Antibody binding to a FeoA-like protein

The target is the ferrous iron transporter FeoA-like domain-containing protein from Spirochaetia.

Target sequence: MPLSFAQVGETRKVLSLQGDDMLKQHLLDLGFVAGQTVQIIGNSNQGLILSIKGVRLALNRGLAHRINVA

Starting antibody Fv, numbered sequentially along each chain: VH: EVQLVESGGGLVQPGGSLRLSCATSGYTFSSYHIHWMRQAPGKGLEWVAGISPYYGYTSHNQRFMDRFTISVDKSTSTAYMQMNSLRAEDTAVYYCARLVHLRDEGSRSYTDVWGQGTLVTVSS VL: DIQMTQSPSSLSASVGDRVTITCRASQDISKRLNWYQQKPGKAPKLLIYYASSLQSGVPSRFSGSGSGTDYTLTISSLQPEDFATYYCQQRYGGLRTFGQGTKVEIK

Modelled complex:
């Protein structure tokens, strides 16, 4: 399912990425590789707040929708 | 010539706030990411945060929690870092730098041009 | 978090010496490692990216090598302008972590 549908407090596992090659490279560089776990920390009017491997990310809903999780 | 110039550093009391600016020129602003690093006096380098002007996402080192927030103004080709709840241990030179990302080899990513730095001193 | 350990913390060398600095990661970082040089009062300057690729304008006496957890910066013939502090930086995933630095001093 898209990461944008995950609820605050959940931990999800990355399955795949959608988008053009440049966007996929940026998401891979942020750590969104298959099998990587991501924690949903919160929501804001600027998007989804995530924690992944010591980094806190703020992704807008469009970007979060490009990340498929288990 | 690619240039990044930091400003907004200065002396501030503990608990105070500062807004740092990173004025850029000589390249297409939205084509590169902007990252902030810091270096306490006599200490090593530490990554603080990064922003993608094109994709609009931000990333932050979790050790700073939510005290530092970065943003951009595309119309002026300027990045900002808002620093709140400052502590004595935040005293450092703060650098902005342009991040290059090489598509062909996937995860290659480095800061190729740095500003001169701006000193933030949090009084004891 | 990925820990980066540089060795040595400092060294003294003469002009013309071969200098080797190592950086060890606490886990495999798949060559996602950069080397920076910093002189006092100046911003860091990129030397090497992706473990072994030389940045444009950097003298060929600088070289990088390594994979997995172990990485090396080599200066084949030290010059007077090479006395500086050197930092490795990992960027595996989104987090960026610098080593503590290696100060290269004149003997």
């Amino acid at each position: 399912m898209p990461l944008s549908f995950a609820q605050v407090g959940e931990t999800r596992k990355v399955l795949s990425l959608q988008g053009d090659d440049m966007l996929k490279q940026h998401l891979l560089d942020l750590g969104f590789v298959a099998g990587q776990t991501v924690q949903i920390i919160g929501n804001s009017n600027q998007g989804l707040i995530l924690s992944i491997k010591g980094v806190r990310l703020a992704l807008n809903r469009g970007l979060a929708h490009r990340i498929n999780v288990a | 010539e690619v240039q990044l110039v930091e400003s907004g550093g200065g002396l501030v009391q503990p608990g105070g706030s500062l807004r740092l600016s990173c004025a850029t020129s000589g390249y297409t602003f939205s084509s590169y990411h902007i990252h902030w690093m810091r270096q306490a006096p006599g200490k090593g380098l530490e990554w603080v945060a990064g922003i993608s002007p094109y994709y609009g996402y931000t990333s932050h080192n979790q050790r700073f929690m939510d005290r530092f927030t970065i943003s951009v103004d595309k119309s002026t080709s300027t990045a900002y870092m808002q620093m709140n709840s400052l502590r004595a241990e935040d005293t450092a030179v703060y650098y902005c730098a342009r991040l290059v990302h090489l598509r062909d080899e996937g995860s290659r990513s480095y800061t190729d041009v740095w500003g001169q730095g701006t000193l933030v001193t949090v009084s004891s | 978090d990925i820990q980066m350990t540089q060795s040595p913390s400092s060294l003294s060398a003469s002009v013309g010496d071969r200098v080797t600095i190592t950086c060890r990661a606490s886990q495999d970082i798949s060559k996602r490692l950069n080397w920076y040089q910093q002189k006092p009062g100046k911003a860091p300057k990129l030397l090497i990216y992706y473990a072994s690729s030389l940045q444009s304008g950097v003298p060929s006496r600088f070289s990088g090598s390594g994979s997995g957890t172990d990485y090396t910066l080599t200066i084949s013939s030290l010059q007077p302008e090479d006395f500086a502090t050197y930092y490795c930086q990992q960027r595996y995933g989104g987090l960026r972590t610098f080593g503590q630095g290696t100060k290269v001093e004149i003997k």

All structures and binding effects here are computed, not measured, and may be mistaken.

1. Heavy-chain D104->Y, in CDR-H3, gives a poorer predicted binder than the starting design, which remains the baseline. An acid gives way to an aromatic ring, but neither holds a lasting contact with the target, so the contacts leave the loss unexplained.

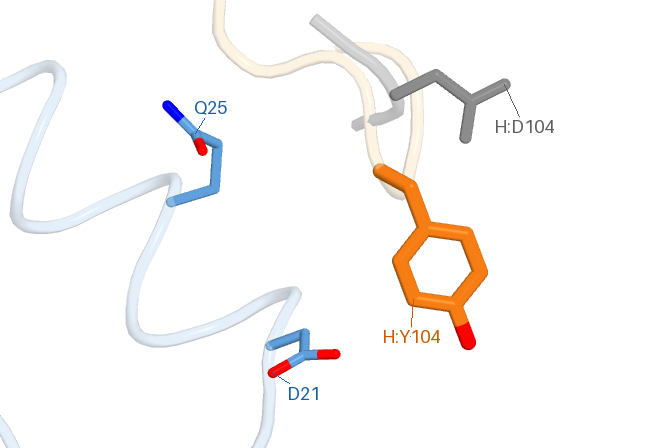
Heavy-chain D104->Y with target D21 and Q25, showing the old side chain in gray, the new in orange and target residues in blue. Dashes in these pictures mark polar contacts in a single prediction; some don't hold up in repeat predictions, and the text doesn't count them.

2. With heavy-chain G56->P in CDR-H2 and light-chain L95->M in CDR-L3, predicted affinity falls. The glycine only grazed target A58, whereas proline meets target N60 and L63 and hydrogen-bonds to N60 backbone to backbone. Methionine covers target V55 as leucine did. However, heavy-chain Y57 stops packing against target H26. Either edit could be responsible.

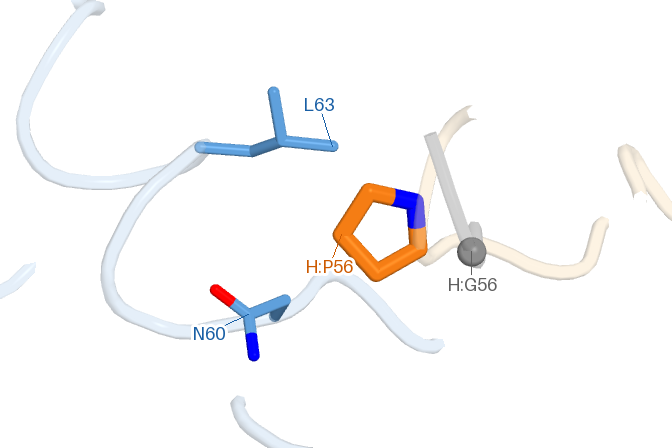
Heavy-chain G56->P with target N60 and L63.

3. Heavy-chain H101->F and G106->P change CDR-H3, and the modelled interface improves. The histidine lay against target Q25, H26 and D29, hydrogen-bonding to D29. Phenylalanine makes no persistent contact, but the proline ring takes over this helical patch, which glycine hardly reached. Light-chain R32 gains a salt bridge to target D29 and heavy-chain G56 a backbone hydrogen bond to target N60, although heavy-chain H33 and Q62 lose packing. The credit cannot be divided, and both edits enter the baseline.

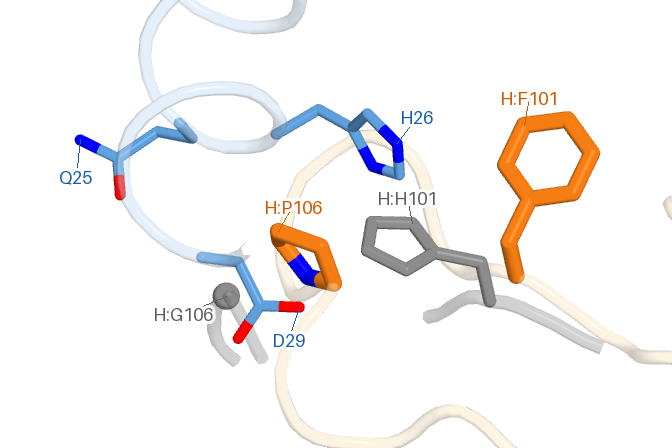
Heavy-chain H101->F and G106->P with target Q25, H26 and D29, the old binder overlaid on the new pose.

4. The mutant with heavy-chain P106->Y and light-chain G94->S is far less likely to bind, by the model. Serine, in CDR-L3, turns a glancing contact with target L30 into packing and a hydrogen bond to its backbone. Tyrosine, however, loses proline's hold on the target helix, and the salt bridge from light-chain R32 to target D29 breaks. New helix contacts from heavy-chain Y55 and F101 apparently do not compensate.

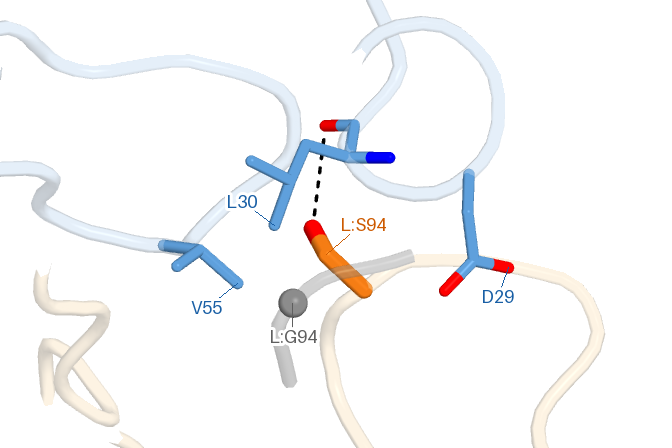
Light-chain G94->S with target D29, L30 and V55.

5. Heavy-chain S109->T adds a methyl group in CDR-H3, and the modelled interface deteriorates. Serine had no stable contact, and threonine merely brushes target D29. Some contacts form elsewhere, but hydrogen bonds from heavy-chain G56 to target N60 and from heavy-chain Y57 to target H26 disappear. The cost may therefore be indirect, through a shift in how the loops sit.

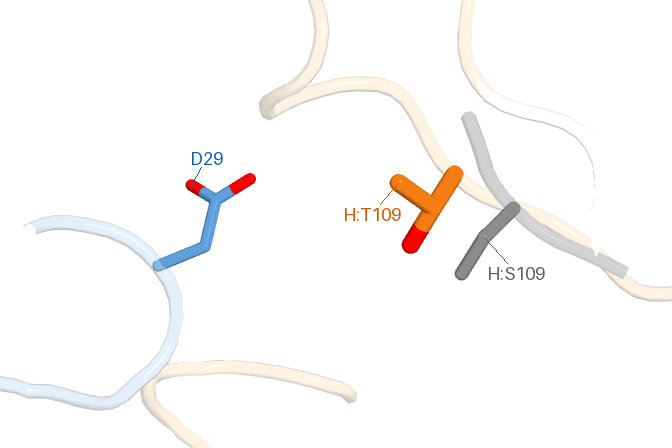
Heavy-chain S109->T with target D29.

6. When heavy-chain S107->L in CDR-H3 joins light-chain R91->A in CDR-L3, predicted affinity falls sharply. Leucine rests against target D29 more fully than serine did, but alanine cannot keep arginine's salt bridge to it. Light-chain R32 loses its bridge too, and heavy-chain P106 leaves target H26 and D29. Covering a carboxylate while removing its positive partners is a likely penalty, though neither edit is tested alone.

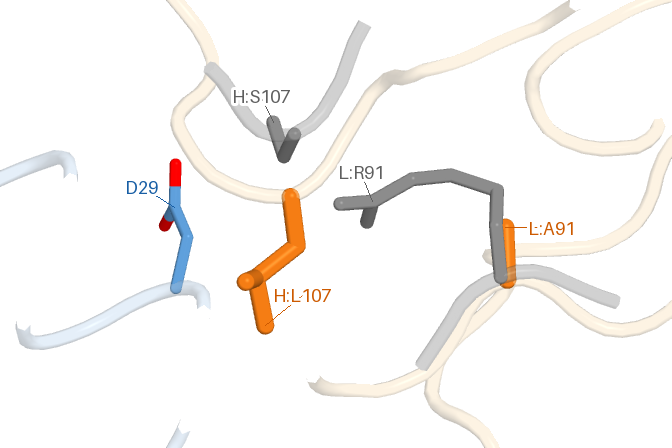
Heavy-chain S107->L and light-chain R91->A with target D29.

7. Heavy-chain Y55->R, in CDR-H2, makes a much poorer predicted binder. The tyrosine ring lay against target L23 and H26, a surface that probably suits a flexible, charged side chain badly. The model cannot place this mutant reliably, so its new contacts are unknown.

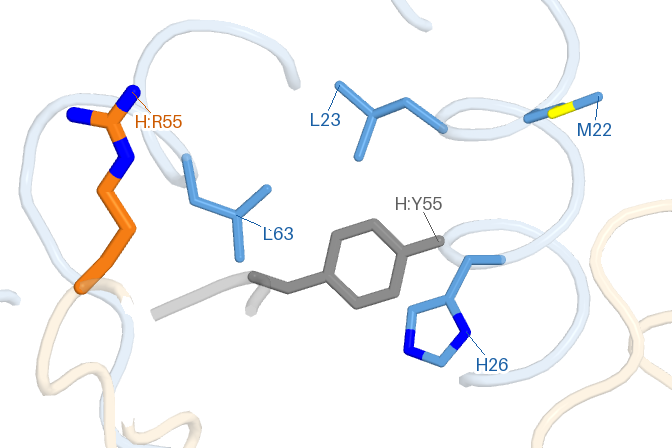
Heavy-chain Y55->R with target M22, L23, H26 and L63, the mutant overlaid on the earlier pose.

8. With light-chain G94->Y and L95->E, the antibody is far less likely to bind, by the model. Glycine skimmed target D29, L30 and V55, and leucine covered V55. No dependable binding geometry emerges for the mutant. Tyrosine may crowd the site, and glutamate may be costly to bury beside a hydrophobic valine.

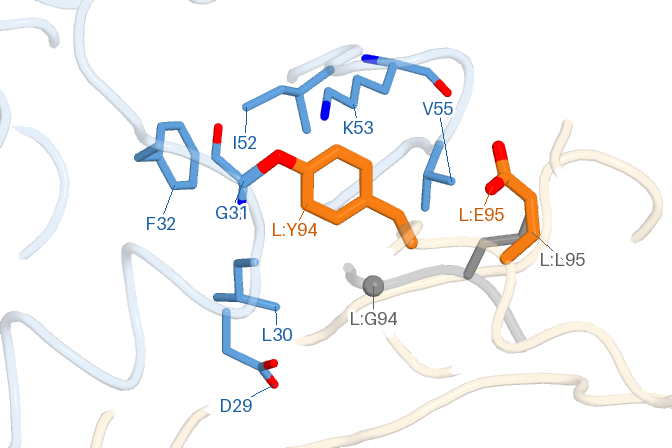
Light-chain G94->Y and L95->E with target D29, L30, G31, F32, I52, K53 and V55.

9. Heavy-chain Y55->M and P106->Y together give a poorer predicted binder. Methionine preserves the contacts with target L23 and H26, as a nonpolar side chain might. The new tyrosine again fails to replace proline on the helix, and target H26, D29 and N60 each lose a polar partner, although H26 gains heavy-chain H33. Methionine's own effect is not isolated.

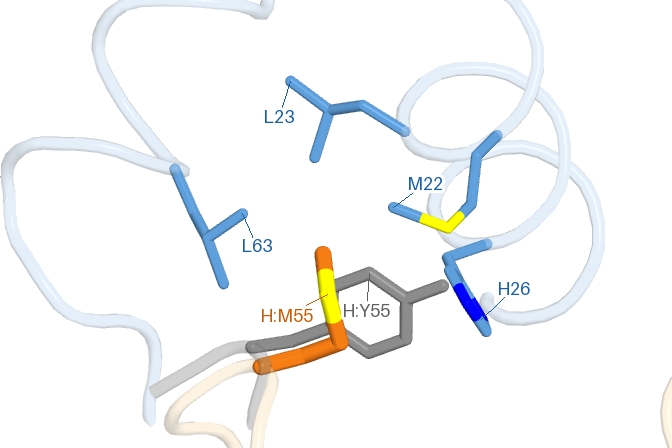
Heavy-chain Y55->M with target M22, L23, H26 and L63.

10. Light-chain G94->I comes with L95->D, and predicted affinity falls steeply. The complex is too uncertain for its contacts to be read. As in mutant 8, bulk replaces glycine and an acid replaces the leucine on target V55, and either change could disrupt the fit.

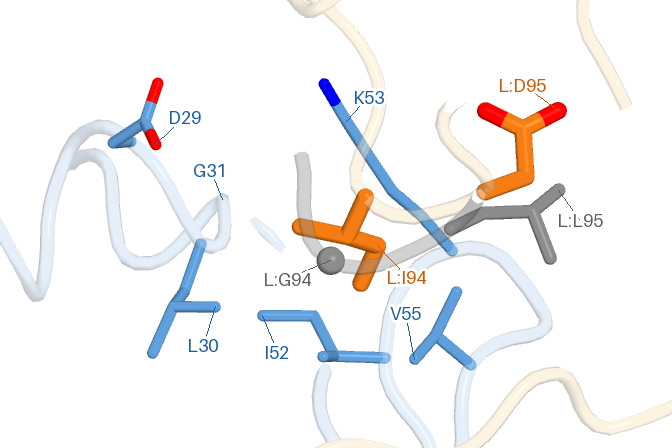
Light-chain G94->I and L95->D with target D29, L30, G31, I52, K53 and V55.

11. With heavy-chain P106->Y alone, the modelled interface deteriorates. Proline's packing against target Q25, H26 and D29 vanishes, along with CDR-H2 hydrogen bonds to target H26 and N60, even as heavy-chain H33 and F101 gain helix contacts. Compact, rigid proline seems to suit this loop better than tyrosine. The larger loss in mutant 4 suggests that light-chain G94->S added harm there, despite its new hydrogen bond.

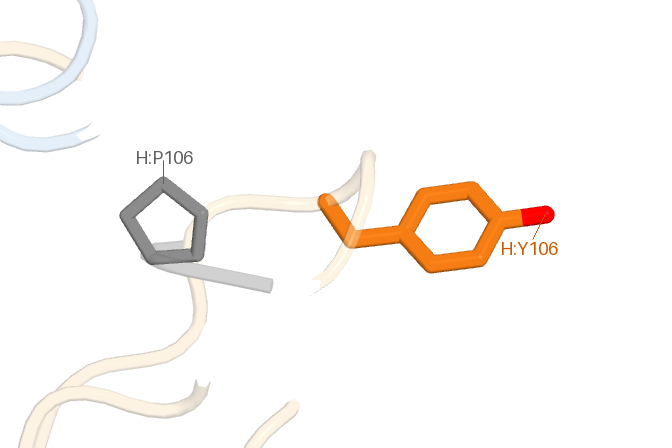
Heavy-chain P106->Y, the old binder overlaid on the new pose, with no target residue near enough to draw.

12. Heavy-chain T58->I in CDR-H2, paired with light-chain L95->Y, yields a far poorer predicted binder. Threonine's backbone hydrogen-bonded to that of A58 in a target strand, while isoleucine scarcely reaches it. Tyrosine still covers target V55, but heavy-chain D66 loses its salt bridge to target R56, and heavy-chain G56 its backbone pairing with target N60. Either larger side chain might disturb the alignment along this strand.

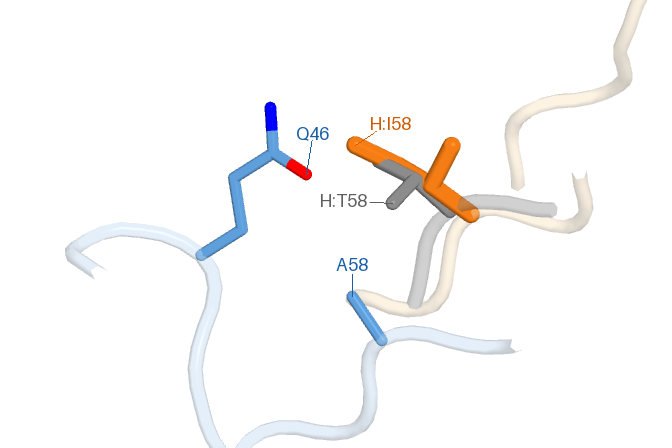
Heavy-chain T58->I with target Q46 and A58.

13. Light-chain R96->K swaps one positive residue for another in CDR-L3, and predicted affinity rises. Arginine had no lasting target contact, whereas lysine forms a salt bridge with target D29 and hydrogen-bonds to its backbone. The smaller charged group presumably fits where arginine's broad one does not. Heavy-chain H33 engages target H26 and heavy-chain Y55 reaches target L63, while heavy-chain G56 and Y57 lose hydrogen bonds. The edit joins the baseline.

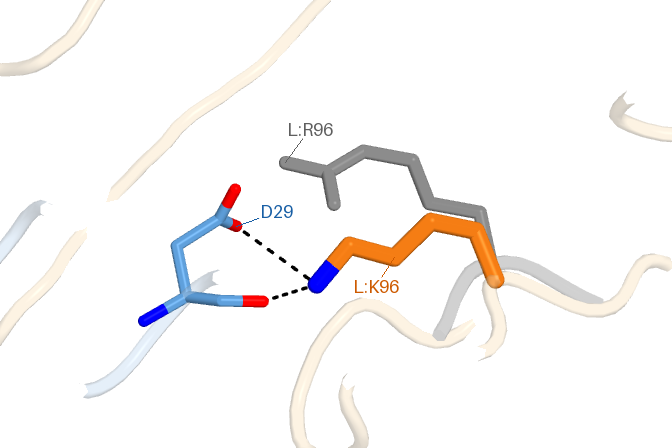
Light-chain R96->K with target D29, the old binder overlaid on the new pose.

14. Heavy-chain F101->H and S107->G leave the antibody less likely to bind, by the model. In the current baseline, phenylalanine lies against target Q25, H26 and D29, and histidine keeps only H26 and D29. Glycine trades serine's packing against target Q25 for a backbone hydrogen bond, while heavy-chain R103 loses its own bond to that residue. Poorer coverage of Q25, through either edit, may explain the result.

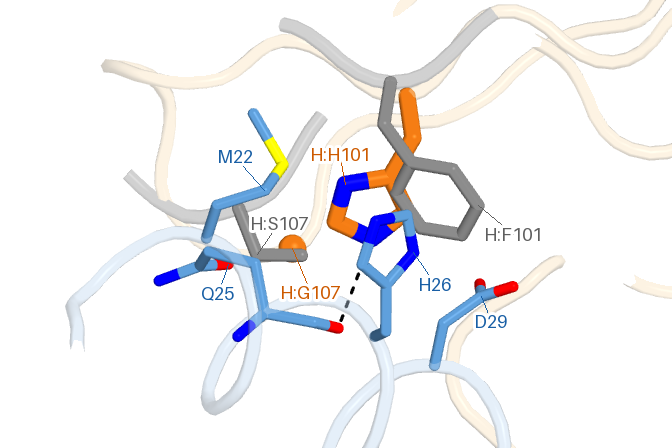
Heavy-chain F101->H and S107->G with target M22, Q25, H26 and D29.

15. After light-chain G93->S, in CDR-L3, predicted affinity is essentially unchanged. Both residues only graze target D29, so the added hydroxyl appears to find no useful partner. The baseline keeps glycine.

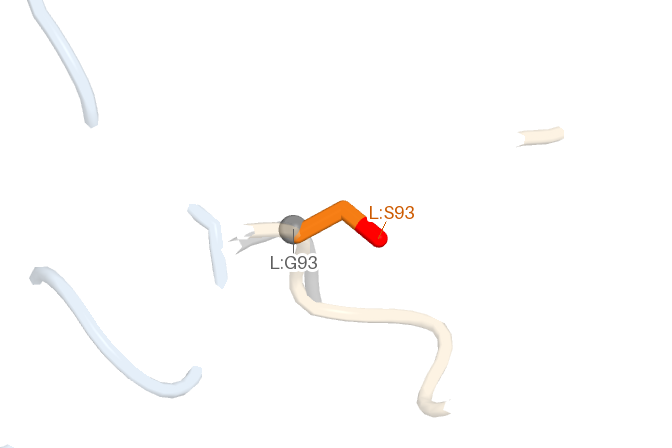
Light-chain G93->S, with no target residue near enough to draw.

16. Heavy-chain H33->P, in CDR-H1, gives a better predicted binder. Histidine both packed against target H26 and hydrogen-bonded to it. Proline keeps the packing, and heavy-chain Y57 regains its hydrogen bond to that target residue. The smaller, nonpolar ring may let the tyrosine serve as the polar partner instead. This edit is kept.

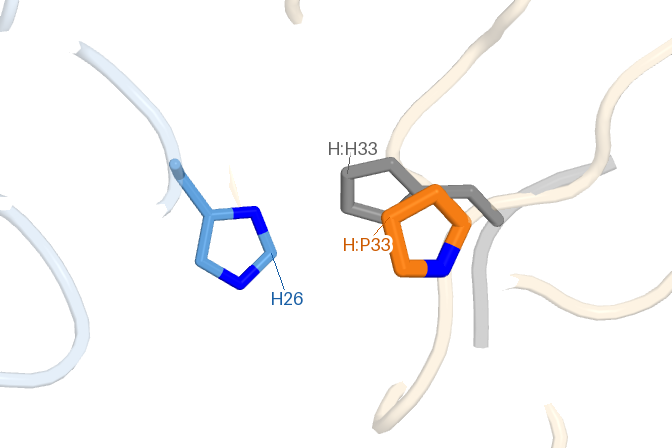
Heavy-chain H33->P with target H26.

The best design overall is mutant 16, carrying heavy-chain H33->P, H101->F and G106->P with light-chain R96->K. It is a far better predicted binder than the start, and its interface is modelled with confidence.

Final sequence: VH: EVQLVESGGGLVQPGGSLRLSCATSGYTFSSYPIHWMRQAPGKGLEWVAGISPYYGYTSHNQRFMDRFTISVDKSTSTAYMQMNSLRAEDTAVYYCARLVFLRDEPSRSYTDVWGQGTLVTVSS VL: DIQMTQSPSSLSASVGDRVTITCRASQDISKRLNWYQQKPGKAPKLLIYYASSLQSGVPSRFSGSGSGTDYTLTISSLQPEDFATYYCQQRYGGLKTFGQGTKVEIK

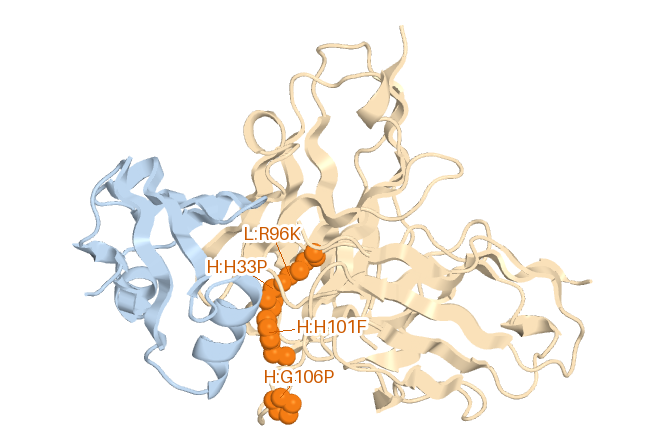
The whole final complex, with the target in pale blue, the binder in pale orange and side chains that differ from the start as orange spheres.

Against this target, the predictions favor positive charge around target D29, supplied by light-chain R91 and K96, and rings against the helix from target M22 to L30, supplied by heavy-chain P33, Y55, Y57 and F101. They also prefer proline to tyrosine at heavy-chain 106, perhaps for loop shape, since it is not among the final contacts. Along the target strand, they favor keeping the backbone bonds from heavy-chain T58 and H60 to target A58 and R56, the salt bridge from heavy-chain D66 to target R56, and hydrophobic cover of target V55 by light-chain L95 and heavy-chain W47.

The predictions argue against arginine at heavy-chain 55, tyrosine at heavy-chain 104 and threonine in place of heavy-chain S109, which hydrogen-bonds to target D29 in the final design. From paired edits only, they also discourage removing light-chain R91, enlarging light-chain G94 and placing an acid at light-chain 95.